Biochemist: A glutamate sits on one of the target's helices, with an aspartate beside it and loops nearby. The protein is a DUF1488 domain-containing protein from Burkholderiaceae, and its partner here is a 90-residue minibinder.

The target sequence, possibly a single domain, is MNIHYSNDAPRFDGANLQLHFVAEVDGEALDCAITAEALEDHFGAQSALEGPLREAFARGQSRIHAVCTRAIEQGGGAVVLHSGRFRAPNVPDVPDLPDALH

The binder starts as SSVYLLLDSKGNAAIAIEDDDGTFYLQTLKGDLYPSKSARRTIEENEPNAAEIDIDDLNISEETRKAAKKALKKYGKGKTDTITVYRVPQ

Structural biologist: That glutamate is the target's E40. All the structures are predictions, and every effect on binding is inferred from their computed interfaces, not measured. Each step is compared with the parent sequence, meaning the best design up to that point.

Biochemist: What happens with K to R at binder position 10?

Structural biologist: It performs about the same in silico, so K10 stays. This loop residue keeps its positive charge, and neither the starting binder nor the variant can be placed reliably on the target.

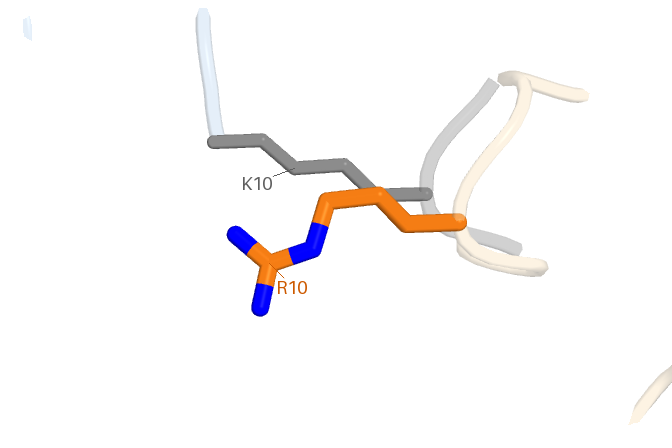
K to R at position 10, with no target residue near enough to draw; close-ups show the old side chain in gray, the new in orange and target residues in blue. Dashes in these pictures mark polar contacts in a single prediction; the description keeps to bonds found in a majority of the models.

Biochemist: And L to Q at position 29, with S to N at position 36?

Structural biologist: The pair underperforms in silico and is dropped. One loop residue turns polar and the other grows, but the binder's placement remains uncertain, so no contact explains the decline.

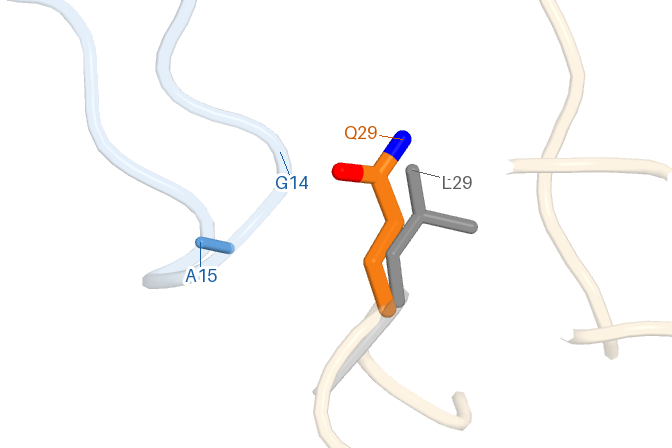
L to Q at position 29, shown with the target's G14 and A15.

Biochemist: What about Y to N at position 34, with S to L at position 38?

Structural biologist: These are predicted to destabilize the complex, and both are discarded. A strand loses an aromatic ring and a loop loses a hydroxyl. Without a trustworthy binding arrangement, I cannot say which matters.

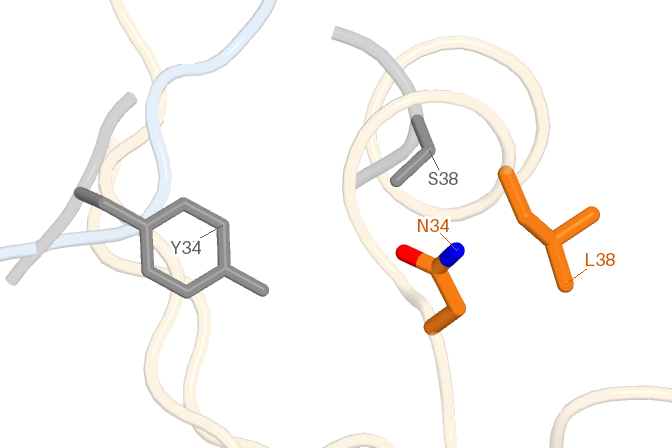
Y to N at position 34 and S to L at position 38, with no target residue within drawing range.

Biochemist: Suppose the only substitution is S to H at position 38.

Structural biologist: That underperforms the parent sequence in silico, so S38 remains. The loop may prefer a small side chain to a ring, but that is a guess while the orientation is unresolved.

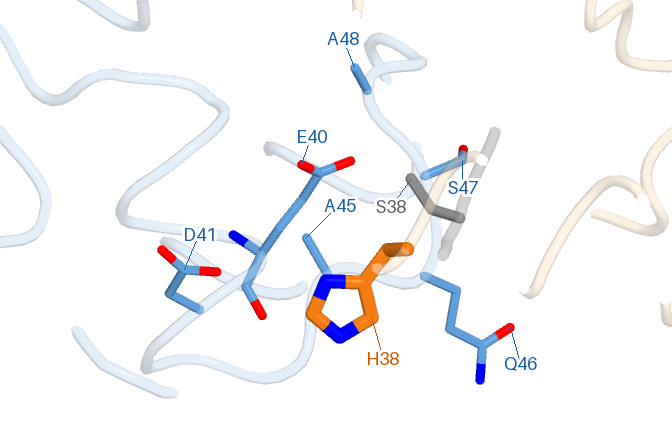
S to H at position 38, with target residues including E40, Q46 and S47.

Biochemist: How does N to A at position 12 fare?

Structural biologist: It outperforms the starting design in silico and becomes the parent sequence. The binder now takes a credible position, with A12, on its second strand, grazing the target's L49. A methyl group may suit that hydrophobic neighbor better than an amide, though so faint a contact hardly explains the whole gain.

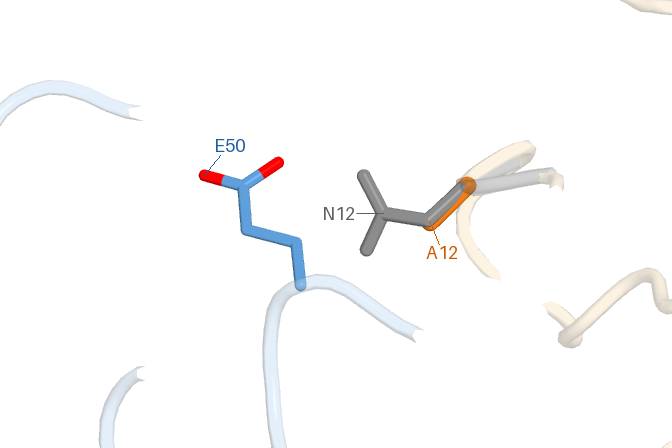
N to A at position 12, shown with the target's E50.

Biochemist: Next is S to K at position 36.

Structural biologist: A large destabilization is predicted, and S36 stays. In the parent sequence, this serine hydrogen-bonds to the target's E40; with lysine, the docking becomes unreliable. A positive charge looks attractive beside a glutamate, but the long side chain probably cannot fit where the short hydroxyl does.

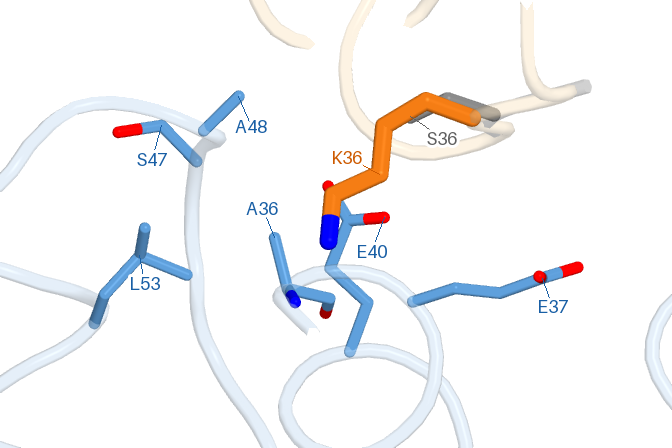
S to K at position 36, with target residues including E37, E40 and A48.

Biochemist: What of D to L at position 8, with T to V at position 28?

Structural biologist: Together they underperform badly in silico and are rejected. The binder's D8, on the first strand, only brushes the target's L49. Its T28, on the third, hydrogen-bonds to the backbone of target A15 and rests against N16 and L17. The variant has no dependable placement. Valine resembles threonine without the hydroxyl, so losing that bond is a plausible cause, but D8 changes too.

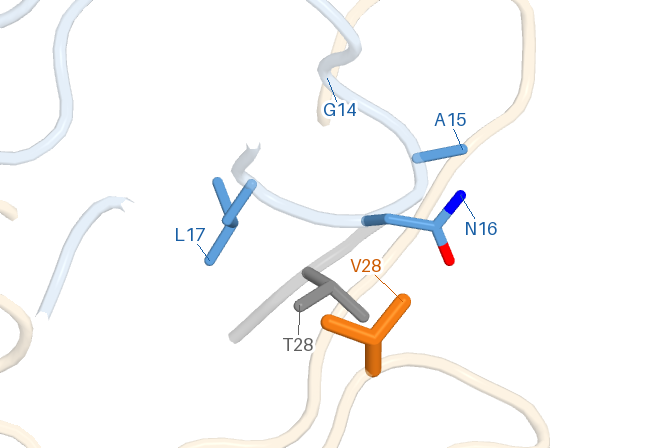
T to V at position 28, shown with the target's G14, A15, N16 and L17.

Biochemist: And S to T at position 38?

Structural biologist: Threonine is predicted to stabilize the complex and is carried forward. Serine lies against the target's E40 and hydrogen-bonds to it. T38 does both and also meets the target's Q46. The added methyl seems to extend the packing while leaving the hydroxyl available to the carboxylate.

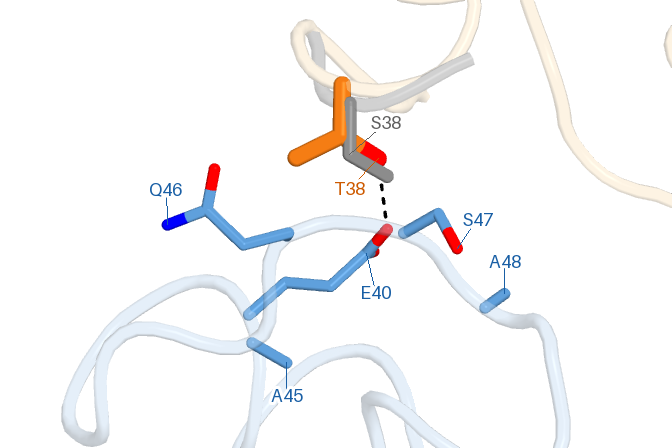
S to T at position 38, with target residues including E40, Q46 and S47.

Biochemist: From there, what does T to N at position 38 do?

Structural biologist: It underperforms in silico, so T38 is retained. Asparagine keeps the hydrogen bond to target E40 and the packing with E40 and Q46, and even adds a hydrogen bond to the backbone of A45. The contacts do not explain this result: an extra bond need not mean a better design.

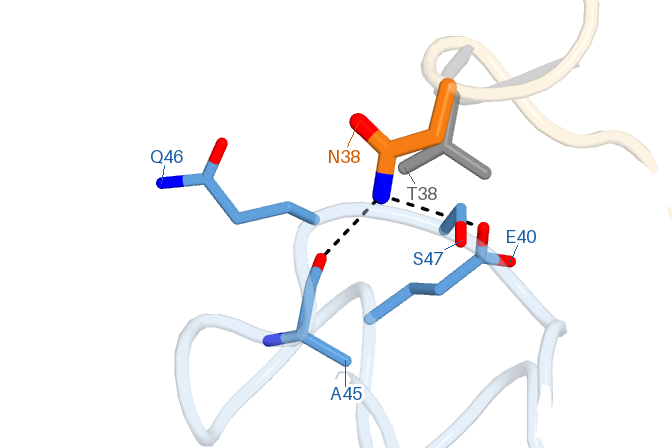
T to N at position 38, shown with the target's E40, A45, Q46 and S47.

Biochemist: How about T to Y at position 38?

Structural biologist: The complex is predicted to be strongly destabilized, and threonine stays. Its contacts with target E40 and Q46 give way to an uncertain arrangement. Tyrosine has a hydroxyl too, but at the far end of a bulky ring. Given histidine and asparagine as well, I infer that this position favors a hydroxyl close to the backbone.

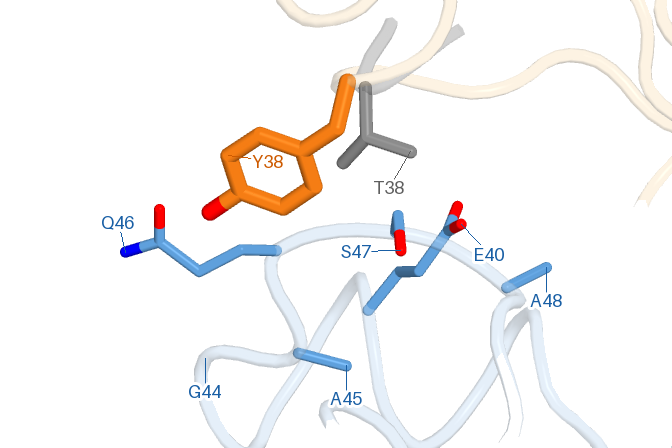
T to Y at position 38, with target residues including E40, A45 and Q46.

Biochemist: What comes of S to Q at position 36?

Structural biologist: Glutamine underperforms by a wide margin in silico and is not kept. The serine's hydrogen bond to target E40 is gone, along with any convincing placement. An amide can donate to a carboxylate, so the likely obstacle is length or geometry.

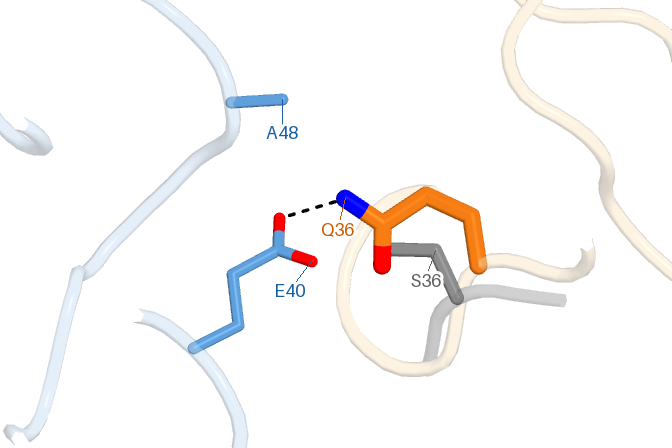
S to Q at position 36, shown with the target's E40 and A48.

Biochemist: Then L to K at position 26?

Structural biologist: This is predicted to destabilize the complex severely, so L26 remains. From the third strand, leucine leans on the target's A48, whereas the lysine variant has no well-defined docking. Putting a charge against an alanine methyl probably spoils a hydrophobic contact.

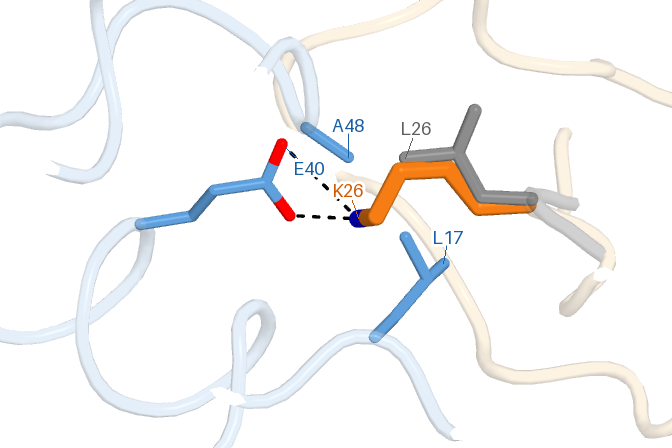
L to K at position 26, shown with the target's L17, E40 and A48.

Biochemist: What about A to L at position 13?

Structural biologist: In silico it underperforms heavily, and A13 stays. This second-strand alanine makes glancing contact with the target's L49. Leucine might seem a natural partner for another leucine, yet the placement becomes doubtful. There may be no room for it, either at the interface or within the binder's fold.

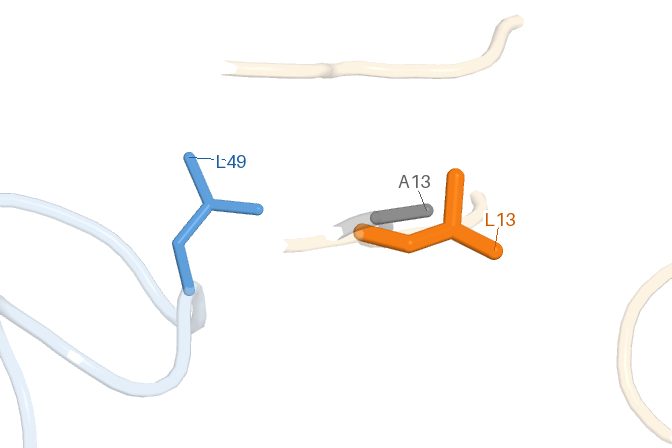
A to L at position 13, shown with the target's L49.

Biochemist: And S to I at position 36?

Structural biologist: The prediction is a major destabilization, leaving the parent sequence unchanged. Isoleucine's side chain cannot reproduce the hydrogen bond to target E40, and the binder has no reliable orientation. Charged, polar and hydrophobic replacements all do poorly here, which suggests that both smallness and the hydroxyl count.

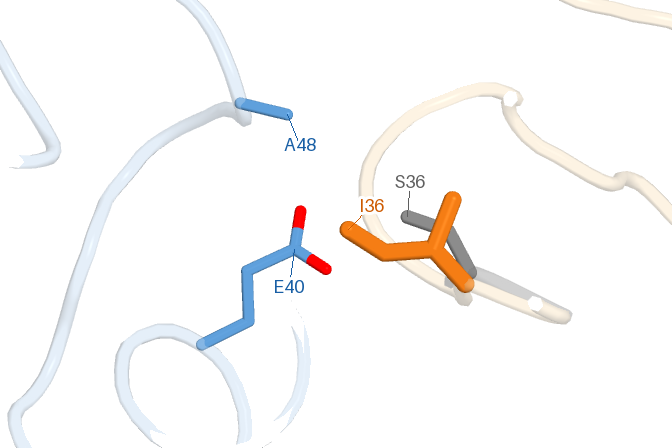
S to I at position 36, shown with the target's E40 and A48.

Biochemist: How does R to L at position 41 compare?

Structural biologist: It roughly matches the parent sequence in silico and is not adopted. The binder's R41, on the first helix, hydrogen-bonds to the backbone of target Q46, while leucine makes no lasting contact. That bond appears dispensable, perhaps because water can replace it.

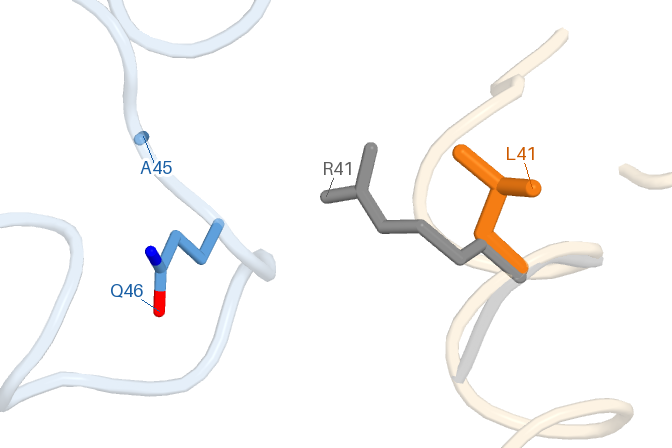
R to L at position 41, shown with the target's A45 and Q46.

Biochemist: What happens with Y to L at position 25?

Structural biologist: It greatly outperforms the parent sequence in silico and replaces it. Neither residue at this third-strand position touches the target consistently. Elsewhere, binder L29 gains a backbone-to-backbone hydrogen bond with target A15, and binder T38 settles against target S47. The effect looks indirect; leucine may help the strand sit in a way that presents the contacting residues better.

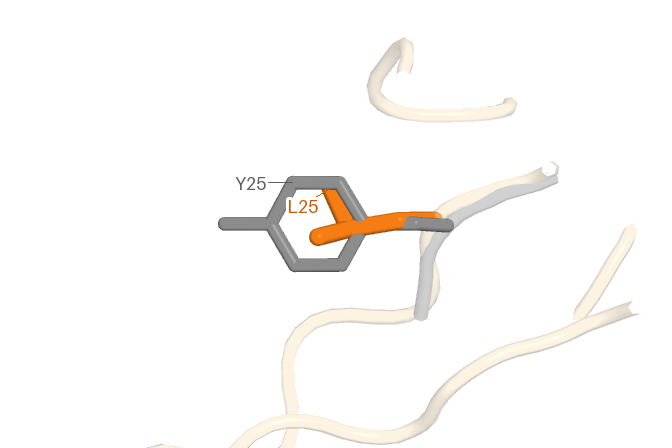
Y to L at position 25, with no target residue close enough to appear.

Biochemist: And L to I at position 26, with R to L at position 87?

Structural biologist: The pair is predicted to stabilize the complex, and both are carried forward. L26 by now only skims the target's L17, E40 and A48, whereas I26 sits firmly against A48. Position 87, on the sixth strand, has no persistent target contact either way. Binder A14 also gains packing with A48, and the T38 backbone bonds to E40, while binder L29 loses its packing and backbone bond with target A15. Isoleucine suits strands and keeps the patch hydrophobic, but neither substitution can be credited alone.

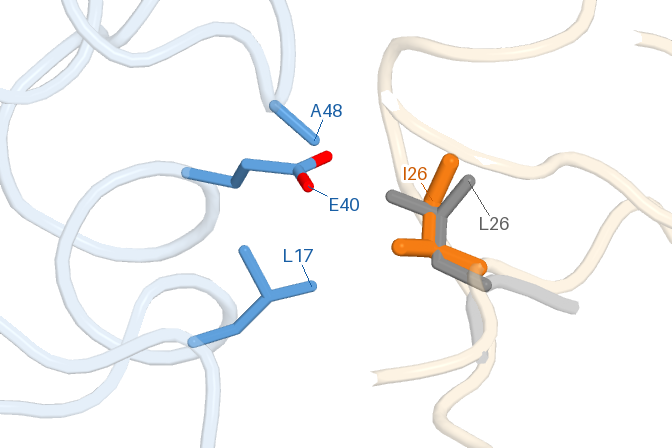
L to I at position 26, shown with the target's L17, E40 and A48.

Biochemist: What about S to V at position 36, with K to Q at position 37?

Structural biologist: That combination underperforms sharply in silico and is set aside. In the parent sequence, S36 and the backbone of K37 hydrogen-bond to target E40, and K37 lies against target D41. The variant cannot be positioned with confidence. Losing the serine hydroxyl is my suspicion, though the pair alone cannot establish that.

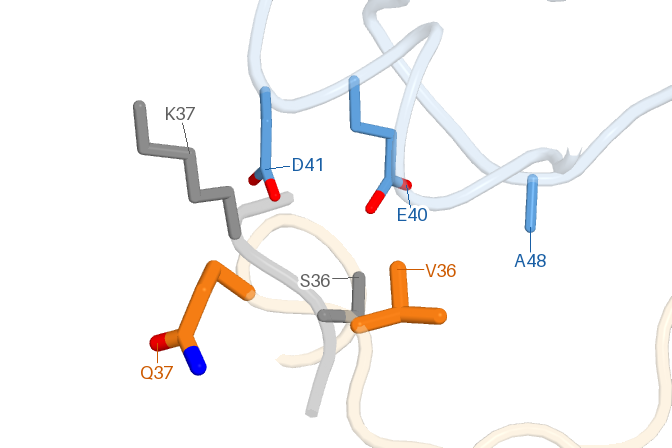
S to V at position 36 and K to Q at position 37, shown with the target's E40, D41 and A48.

Biochemist: And K to Q at position 37 by itself?

Structural biologist: Predicted stability is essentially unchanged, so K37 stays. Glutamine loses the contact with target D41 but preserves the backbone bond to E40, and binder L29 regains packing with target A15. The backbone seems to matter more than the charge here, which points to valine as the main problem in the previous step.

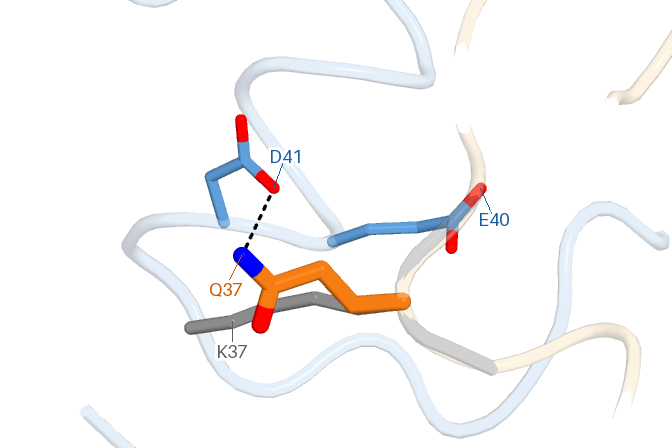
K to Q at position 37, shown with the target's E40 and D41.

Biochemist: Which design comes out best overall?

Structural biologist: The one with N to A at position 12, Y to L at position 25, L to I at position 26, S to T at position 38 and R to L at position 87. It far outperforms the starting design in silico, and its interface is predicted with confidence.

Its sequence is SSVYLLLDSKGAAAIAIEDDDGTFLIQTLKGDLYPSKTARRTIEENEPNAAEIDIDDLNISEETRKAAKKALKKYGKGKTDTITVYLVPQ

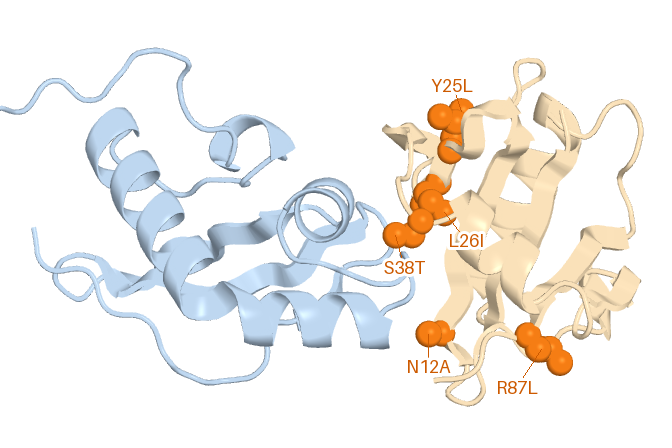
The whole final complex, with the target in pale blue, the binder in pale orange and the side chains that differ from the start as orange spheres.

Biochemist: So what does this target want from a binder?

Structural biologist: The predictions favor hydrogen-bond donors gathered around the target's E40: the binder's Y34, S36 and T38 side chains, plus the backbone at positions 37 and 38. Serine is preferred at 36 and threonine at 38, while the Y34 ring also covers target A36 and E37.

Beside that, they favor compact hydrophobic packing, with binder A14 and I26 against target A48, and binder V88 against L49. Binder T28, L29 and K30 hold the target's G14 to L17 stretch through packing and hydrogen bonds, mostly to its backbone. Alanine at binder position 12 and leucine at 25 help despite little or no direct contact, while the charges at 37 and 41 appear optional.

In these models, the things to avoid are larger or hydroxyl-free replacements at 36, rings or asparagine at 38, lysine at 26 and added bulk at 13.